ThiS is a small sulfur-carrier protein of thiamine biosynthesis, and the version targeted here came from Streptomycetaceae. The site spanned a proline-rich loop near the N-terminus, neighboring strands bearing both greasy side chains and arginines, and a helix with an exposed aspartate.

Target sequence: MTSTVPTRRGPQEGPVRVSVNGEPRLVPPGLSLAALVADLTTASCGVAAALNEAVVPRGQWETTVLGDGDRVEVLTAVQGG

The starting binder, an antibody Fv: VH: QVQLVESGPEMRKPGESLKISCKTSGYNSALYYIAWVRQLPGKGLQWMGIIFSNGSYTRYHPSVQGHVTMSTDSSLTTAYLQWSSLKASDTGIYYCARLPLFSTNPFAFDSWGQGTLVTVSS VL: DIQLTQSPDSLAVSLGERATINCKSSQSVYDSFFKRNTLAWYQHKSGQPPKLLFFWASTRASGVSDRFSGSGSGTDFTLTIDNLQAEDVALYYCQHSDPLQWNFGQGTKLEIK

The two are predicted to dock like this:
Amino acid sequence: MTSTVPTRRGPQEGPVRVSVNGEPRLVPPGLSLAALVADLTTASCGVAAALNEAVVPRGQWETTVLGDGDRVEVLTAVQGG
Amino acid sequence: QVQLVESGPEMRKPGESLKISCKTSGYNSALYYIAWVRQLPGKGLQWMGIIFSNGSYTRYHPSVQGHVTMSTDSSLTTAYLQWSSLKASDTGIYYCARLPLFSTNPFAFDSWGQGTLVTVSS
Amino acid sequence: DIQLTQSPDSLAVSLGERATINCKSSQSVYDSFFKRNTLAWYQHKSGQPPKLLFFWASTRASGVSDRFSGSGSGTDFTLTIDNLQAEDVALYYCQHSDPLQWNFGQGTKLEIK
């Protein structure tokens, strides 16, 4: 007996539980890391994000979908004057 | 200061349509949920559904699924509750409430609209 | 689906005395990821929108008098109002939410005796 059906998180399931910088959050299914970061900070540069202790390159934020139990760390660097 | 302002009171006959609104302002975030919570005569508070601010996610309480429609506008500031065919049993007060994405309690409604009285009678 | 049953349905308490309202859930409201009981309390006065009193069962919301306290865990929860004041006359609701549901108890009407 084998299961060949991949387990996916679809946008029609309920909100998922994540932590962001150590704080609990309830995000809608299908929310991207890009959308989360954009809402968390207004900074357009000097922002880094990690998902489950792995740095996510900025070019992948739009395609990185948050799942139940994900841990997100967002860091903002100080901008020079 | 977060504010939710609902559209004014409505009077309708059974079978008529209606769309009421909940406009949000003063948010630090564009990402949040709006819940619709009703109080029918002689009854307590009942959640009707929840919608994410960009409209990408909705969930209805089973008792109203198929009877009402929730939506949001493209500006992400206004949520709507709509009936295509009202019943006399829809008479009641309808609140919108916010469930913020970035708060200390993601499961609590920390801001409420003033309520919209909907009266449906022949 | 989690049902919340409040008791009593109504009560009358003298000014300055203690009011106690209970909320019992049909199953545990403890969330193992957040490590919290996902239960809230609201006050609903006539002519006003509901007001959040407590979340996480016992965490007081901003602007709520220290005469109010929330307690309990798992399936049994209590809202207590000490030194009852006239402005405390209201309907009181417990509420549980998880990703799929946002259910309220049936409400408890509090009056001055």
């Amino acid at each position: 007996m084998t299961s060949t059906v991949p387990t996916r998180r679809g946008p029609q399931e309920g909100p998922v539980r994540v932590s962001v910088n150590g704080e609990p959050r309830l995000v809608p299914p299908g929310l991207s890391l890009a959308a989360l970061v954009a809402d968390l900070t207004t900074a357009s540069c000097g922002v880094a994000a990690a998902l489950n202790e792995a740095v996510v390159p900025r070019g992948q934020w739009e395609t990185t979908v948050l799942g139940d139990g994900d841990r997100v760390e967002v860091l903002t660097a100080v901008q020079g004057g | 200061q977060v504010q939710l302002v609902e559209s004014g009171p409505e009077m309708r006959k059974p079978g008529e349509s209606l769309k009421i609104s909940c406009k949000t302002s003063g948010y630090n975030s564009a990402l949040y949920y709006i819940a619709w919570v009703r109080q029918l005569p002689g009854k307590g508070l009942q959640w009707m559904g929840i919608i994410f601010s960009n409209g990408s996610y909705t969930r209805y309480h089973p008792s109203v699924q198929g009877h009402v429609t929730m939506s949001t506008d493209s500006s992400l500031t206004t949520a709507y509750l709509q009936w295509s065919s009202l019943k006399a049993s829809d008479t009641g007060i309808y609140y919108c409430a916010r469930l913020p994405l970035f708060s200390t309690n993601p499961f609590a409604f920390d801001s409420w609209g003033q309520g919209t009285l909907v009266t449906v009678s022949s | 689906d989690i049902q919340l049953t409040q008791s009593p349905d109504s009560l009358a308490v003298s000014l300055g005395e203690r009011a106690t309202i209970n909320c019992k859930s049909s199953q545990s409201v403890y969330d193992s990821f957040f490590k919290r009981n996902t239960l809230a309390w609201y006050q609903h006065k006539s002519g006003q929108p509901p007001k959040l009193l407590f979340f996480w069962a016992s965490t007081r919301a901003s602007g709520v008098s220290d005469r109010f306290s929330g307690s309990g865990s798992g399936t049994d929860f209590t809202l207590t109002i000490d030194n009852l004041q006239a402005e405390d006359v209201a309907l009181y609701y417990c509420q549980h939410s998880d990703p799929l549901q946002w259910n309220f108890g049936q409400g408890t009407k509090l009056e001055i005796k």

Residues are numbered sequentially along each chain, not by an antibody scheme. Binder residues are labeled VH or VL, and unlabeled ones belong to the target. All structures and outcomes here were predicted by a model, and none was confirmed by experiment.

The first trial, VH Ser29→Phe/Pro106→Ala with VL Phe33→His, was predicted to weaken binding sharply. Originally, VH Ser29 hydrogen-bonded to target Asp39, VH Pro106 lay against Pro24 and Arg25, and VL Phe33 covered Arg17, Val18 and Gly69. The variant could not be placed reliably on the target, so its contacts offered no explanation. The starting Fv remained the working design.

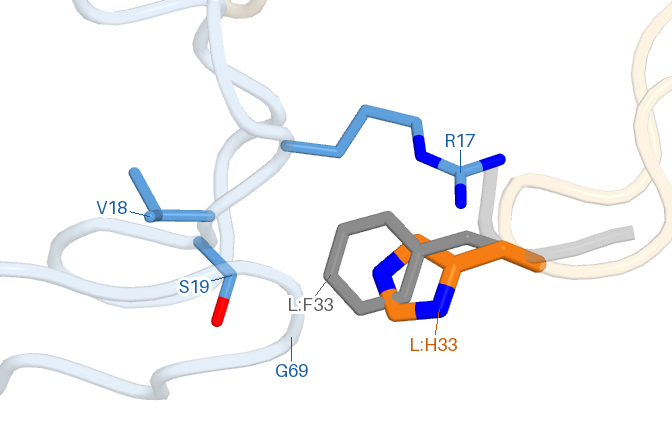
VL Phe33→His, overlaid on the earlier pose near target Arg17, Val18 and Gly69, with the old side chain gray, the new one orange and the target blue. The close-ups each come from a single predicted structure, whose polar contacts are dashed; some don't hold up in repeat predictions, and the text doesn't count them.

With VH Tyr33→Phe in trial 2, predicted affinity rose. The tyrosine had touched target Pro15 and Pro28 and hydrogen-bonded to the Leu26 backbone. Phenylalanine gave up that bond but nestled against all three residues and Val27, suggesting that this nonpolar patch preferred a plain ring to one carrying a hydroxyl. Nearby, VH Ile50 reached Pro15 and VH Tyr57 bonded to the Glu13 backbone. The substitution was carried forward.

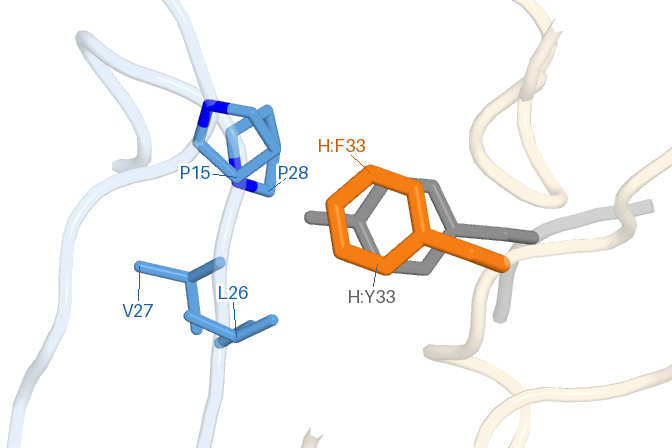
VH Tyr33→Phe beside target Pro15, Leu26, Val27 and Pro28.

Trial 3 combined VH Leu31→Gln/Phe33→Ser with VL Phe34→Trp and scored far below the working design. The tryptophan reached more of the target's strands, but serine lost the ring's hold on the nonpolar patch. The binder shifted, and although VH Gln31 bonded to Asp39, VH Ser29 and Ala30 no longer did. Losing the ring was a plausible cause, though it was not tested alone.

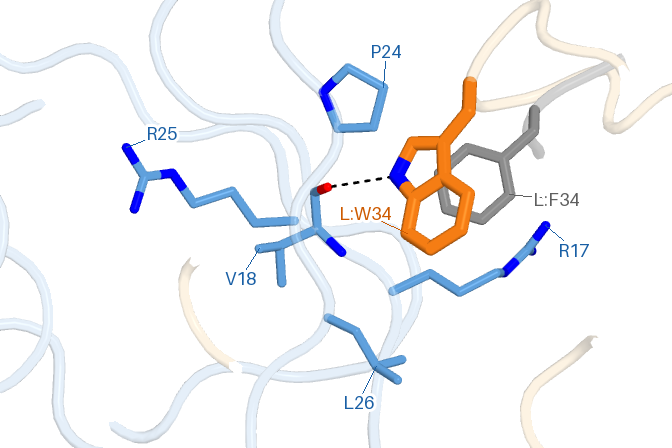
VL Phe34→Trp with target Arg17, Val18 and Pro24 through Leu26.

In trial 4, VH Ser29→Pro/Phe102→Met with VL Phe33→Pro sent computed binding down. Methionine found target Arg25 and Leu40, where the phenylalanine had lacked a steady hold. However, VH Pro29 had no hydroxyl to offer Asp39, and VL Pro33 kept Arg17 while losing Val18 and Gly69. These losses probably outweighed the gain.

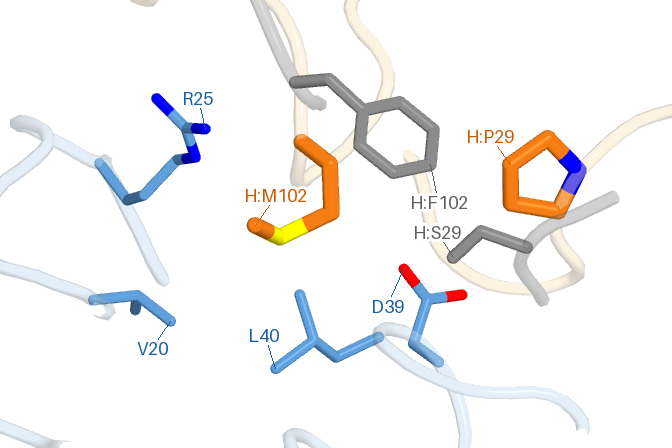
VH Phe102→Met/Ser29→Pro near target Arg25, Asp39 and Leu40, with the old binder overlaid on the new pose.

VH Phe52→Leu/Leu101→Phe with VL Pro99→Val, in trial 5, left predicted affinity about level. VH Leu52 still met target Pro28, VL Val99 moved to Leu26, and VH Phe101 spread over the nonpolar patch, whereas the leucine had only grazed the target. The pose shifted and VH Ala30 and Leu31 let go of Asp39, so new packing may have been offset by lost hydrogen bonds. None of the substitutions was kept.

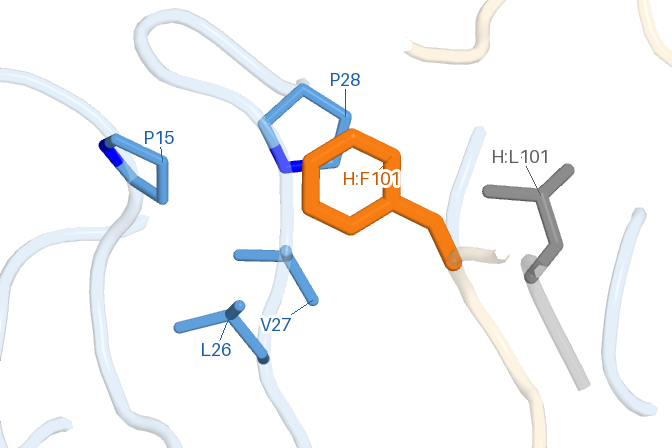
VH Leu101→Phe near target Pro15 and Leu26 through Pro28, with the old binder overlaid on the new pose.

Trial 6, VH Arg59→Glu/Pro106→Phe with VL Asp31→Glu, was predicted to destabilize the complex. VL Glu31 preserved the salt bridge to target Arg17, but VH Phe106 kept Pro24 without Arg25. VH Glu59 lost the arginine's bond to the Gln12 backbone, as expected of a carboxylate that cannot donate a hydrogen bond, and VH Tyr57 released Glu13. A looser grip on that loop may have contributed.

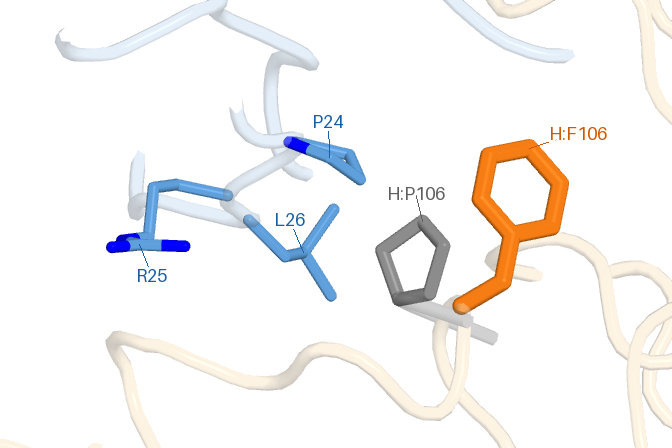
VH Pro106→Phe alongside target Pro24, Arg25 and Leu26.

Trial 7 made the single substitution VL Pro99→Ala, and computed binding hardly moved. Proline had rested on target Pro15 and Arg17, while alanine touched Leu26, apparently an even trade. The working design was unchanged.

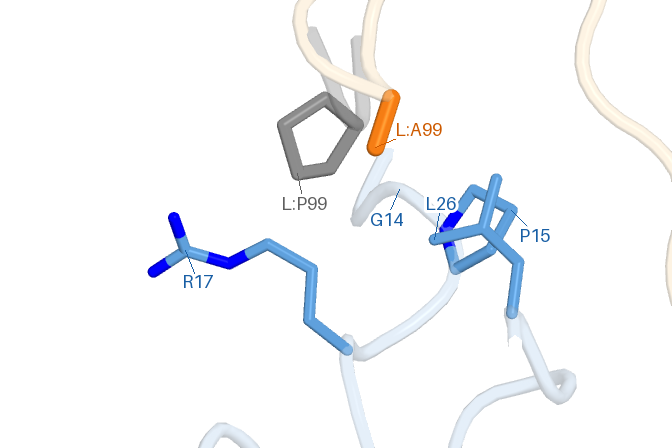
VL Pro99→Ala near target Pro15, Arg17 and Leu26.

In trial 8, VH Asn54→Asp with VL Val29→Leu/Phe34→Trp scored on a par with the working design and was not adopted. The first two positions made no lasting target contact before or after. Tryptophan added Leu26 to the phenylalanine's contacts with Arg17 and Pro24, so there seemed to be room for a larger ring but little reward.

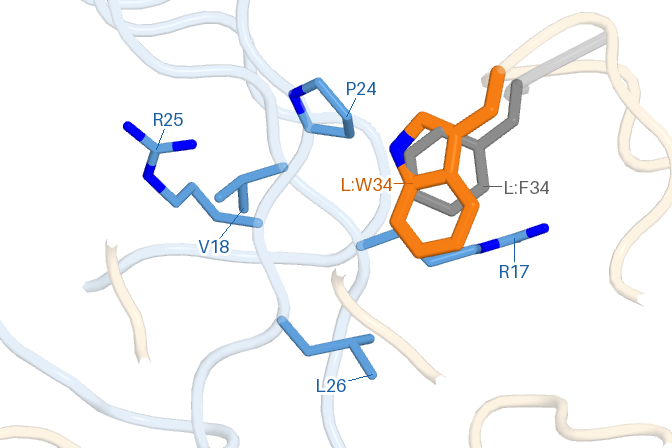
VL Phe34→Trp beside target Arg17, Pro24 and Leu26.

VL Pro99→Val, alone in trial 9, made little difference to predicted affinity and was set aside. Valine kept target Arg17 and exchanged Pro15 for Leu26. As with alanine, the position appeared to accept another small nonpolar side chain.

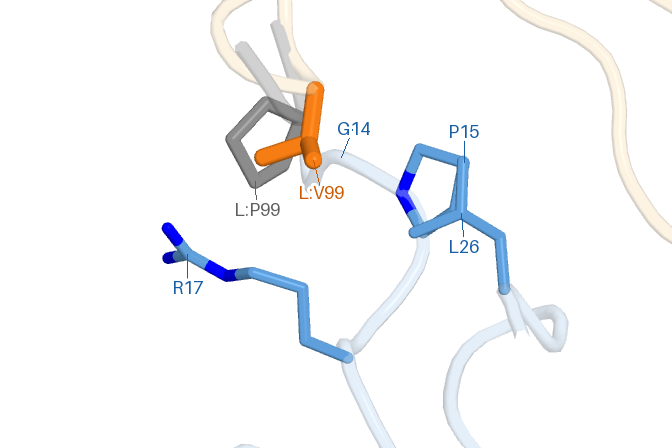
VL Pro99→Val with target Pro15, Arg17 and Leu26.

Trial 10, VH Leu101→Pro with VL Pro99→Ala/Gln101→Ser, was predicted to strengthen binding. VL Ala99 again met target Leu26, while VH position 101 only brushed the target and VL position 101 had no steady contact, before or after. New backbone hydrogen bonds appeared elsewhere, from VH Leu31 to Arg25 and from VL Asp98 to Arg17. Since the alanine alone had been neutral, the combination may have helped by reshaping the loops. All three substitutions entered the working design.

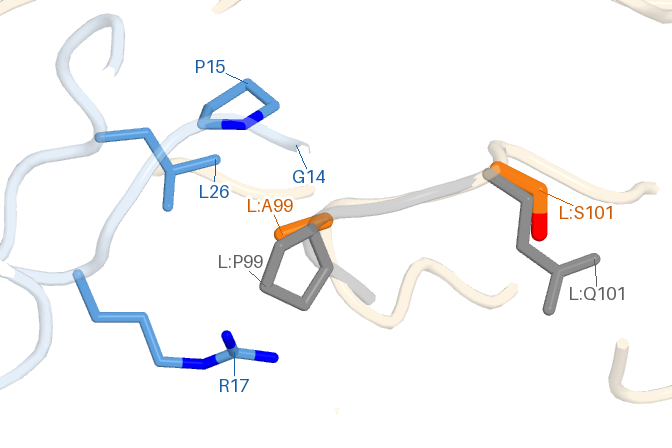
VL Pro99→Ala/Gln101→Ser shown with target Pro15, Arg17 and Leu26.

With VH Ser103→Asn/Phe107→Trp and VL Phe33→Trp in trial 11, predicted affinity fell steeply. VH Asn103 stayed as peripheral as the serine, VH Trp107 retained target Arg17 and Leu26, and VL Trp33 swapped Arg71 for Ser19. VH Pro106 lost Arg25, and VL Asp98 lost its bond to Arg17. Two bulkier rings may have crowded that arginine, though the contacts did not fully explain so large a drop.

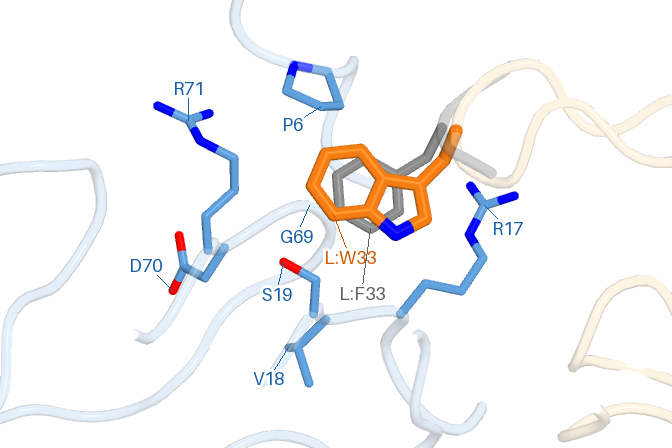
VL Phe33→Trp near target Arg17, Val18, Ser19, Gly69 and Arg71.

Trial 12 introduced VH Leu31→Asn/Phe52→Tyr/Phe107→Ala, and computed binding went down a long way. VH Tyr52 still sat on target Pro28, but alanine could not replace the ring against Arg17 and Leu26. VH Asn31 bonded to Asp39, yet the backbone bonds from VH positions 30 and 31 disappeared. Both the lost packing and the lost bonds could have mattered.

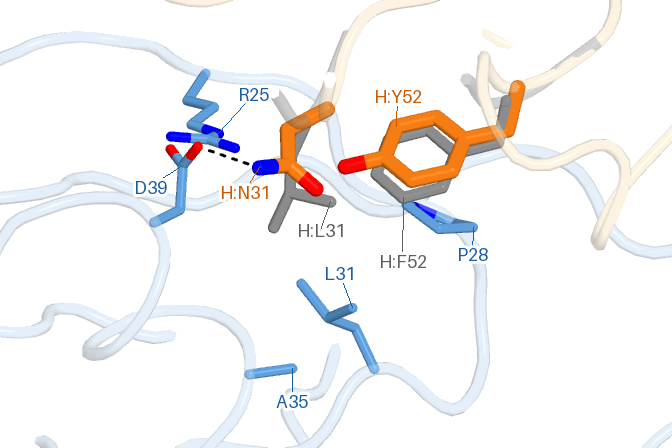
VH Leu31→Asn/Phe52→Tyr with target Arg25, Pro28 and Asp39.

VH Leu31→His, in trial 13, scored below the working design. Histidine touched and hydrogen-bonded to target Asp39, but the leucine's backbone bonds to Arg25 and Asp39 were gone. The glutamine and asparagine variants had shown a similar exchange, suggesting that a polar side chain was a poor replacement for a well-placed main chain.

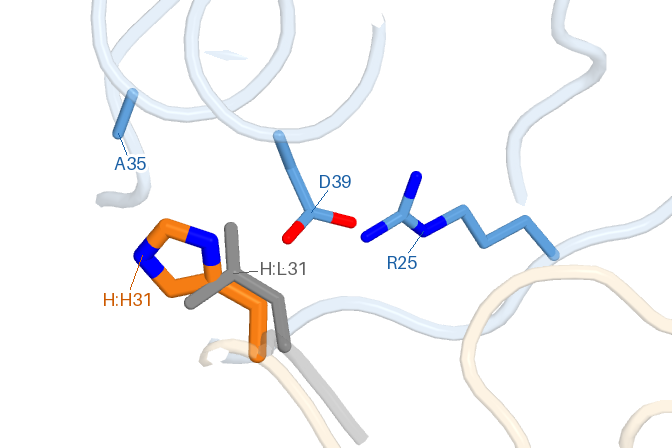
VH Leu31→His beside target Arg25, Ala35 and Asp39.

In trial 14, VH Arg59→Lys was predicted to weaken binding. The hydrogen bond moved from the backbone of target Gln12 to that of Pro11, and VL Asp98 lost its bond to Arg17. Positive charge alone seemed insufficient, perhaps because arginine's reach and flat array of hydrogen-bond donors suited this loop better.

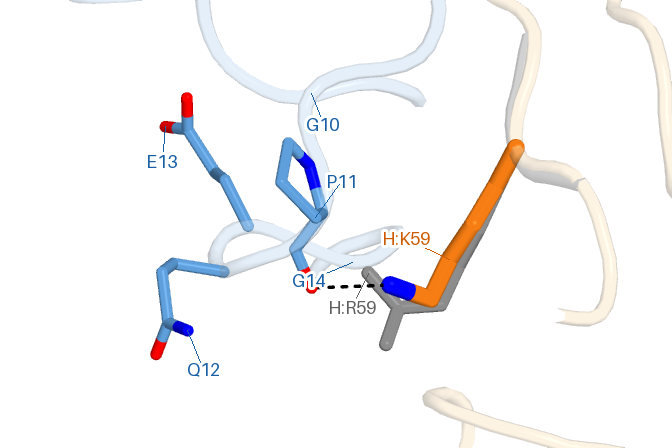
VH Arg59→Lys along target Gly10 through Gly14.

VH Phe102→Ser, in trial 15, left computed binding essentially unchanged and was not retained. The ring had leaned on target Val20, Arg25 and Leu40, whereas serine made no consistent contact. That packing apparently contributed little, a reminder that touching the target need not mean holding it.

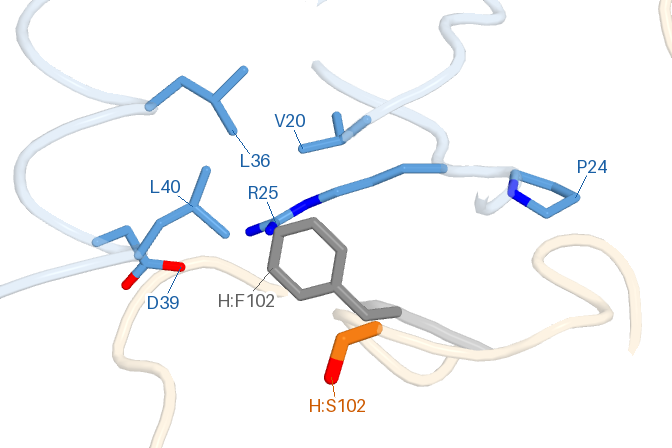
VH Phe102→Ser near target Val20, Arg25 and Leu40.

Trial 16 tested VH Ser29→Phe alone, and predicted affinity fell. Phenylalanine found no stable partner, the serine's bond to target Asp39 vanished, and so did the backbone bonds from VH Ala30 and Leu31 to the same residue. The small serine probably helped this whole stretch of loop settle around the carboxylate.

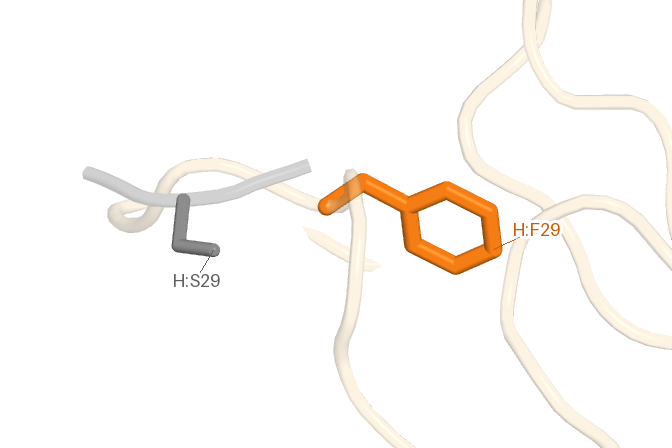
VH Ser29→Phe, with the old binder overlaid on the new pose.

The best design was the one from trial 10, carrying VH Tyr33→Phe/Leu101→Pro and VL Pro99→Ala/Gln101→Ser. It scored far above the starting Fv, and its interface was predicted with moderate confidence.

Final sequence: VH: QVQLVESGPEMRKPGESLKISCKTSGYNSALYFIAWVRQLPGKGLQWMGIIFSNGSYTRYHPSVQGHVTMSTDSSLTTAYLQWSSLKASDTGIYYCARLPPFSTNPFAFDSWGQGTLVTVSS VL: DIQLTQSPDSLAVSLGERATINCKSSQSVYDSFFKRNTLAWYQHKSGQPPKLLFFWASTRASGVSDRFSGSGSGTDFTLTIDNLQAEDVALYYCQHSDALSWNFGQGTKLEIK

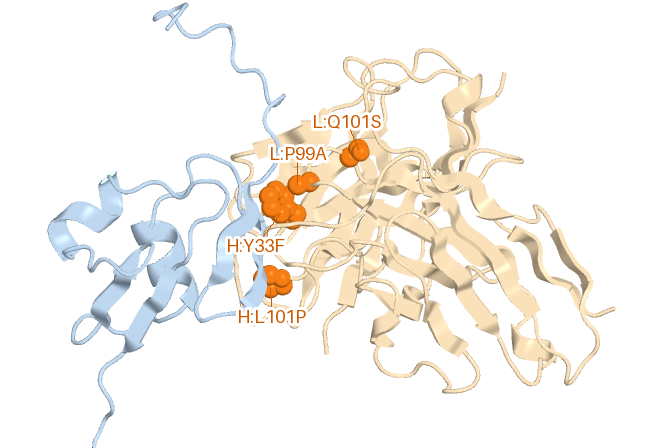
The final complex, with the target pale blue, the binder pale orange and the side chains that differ from the start as orange spheres.

Against this face of ThiS, the predictions favored phenylalanine at VH 33 for the nonpolar patch of target Pro15, Leu26, Val27 and Pro28. They also favored specific hydrogen bonds on either side, with VH Ser29 and the backbone of VH Ala30 and Leu31 around Asp39, and VH Arg59 on the Gln12 backbone. Target Arg17 was best served by an acidic residue at VL 31 and phenylalanines at VL 33 and VH 107, although that evidence came from combined substitutions. VH Pro101 with VL Ala99 and Ser101 helped as a set.

VL 99 tolerated several small nonpolar residues, VL 34 could take a larger ring, and VH 102 could do without one. The predictions argued against bulk at VH 29, polar side chains at VH 31 and even lysine at VH 59. Less directly, they also warned against removing the ring at VH 33, or shrinking or enlarging those at VL 33 and VH 107.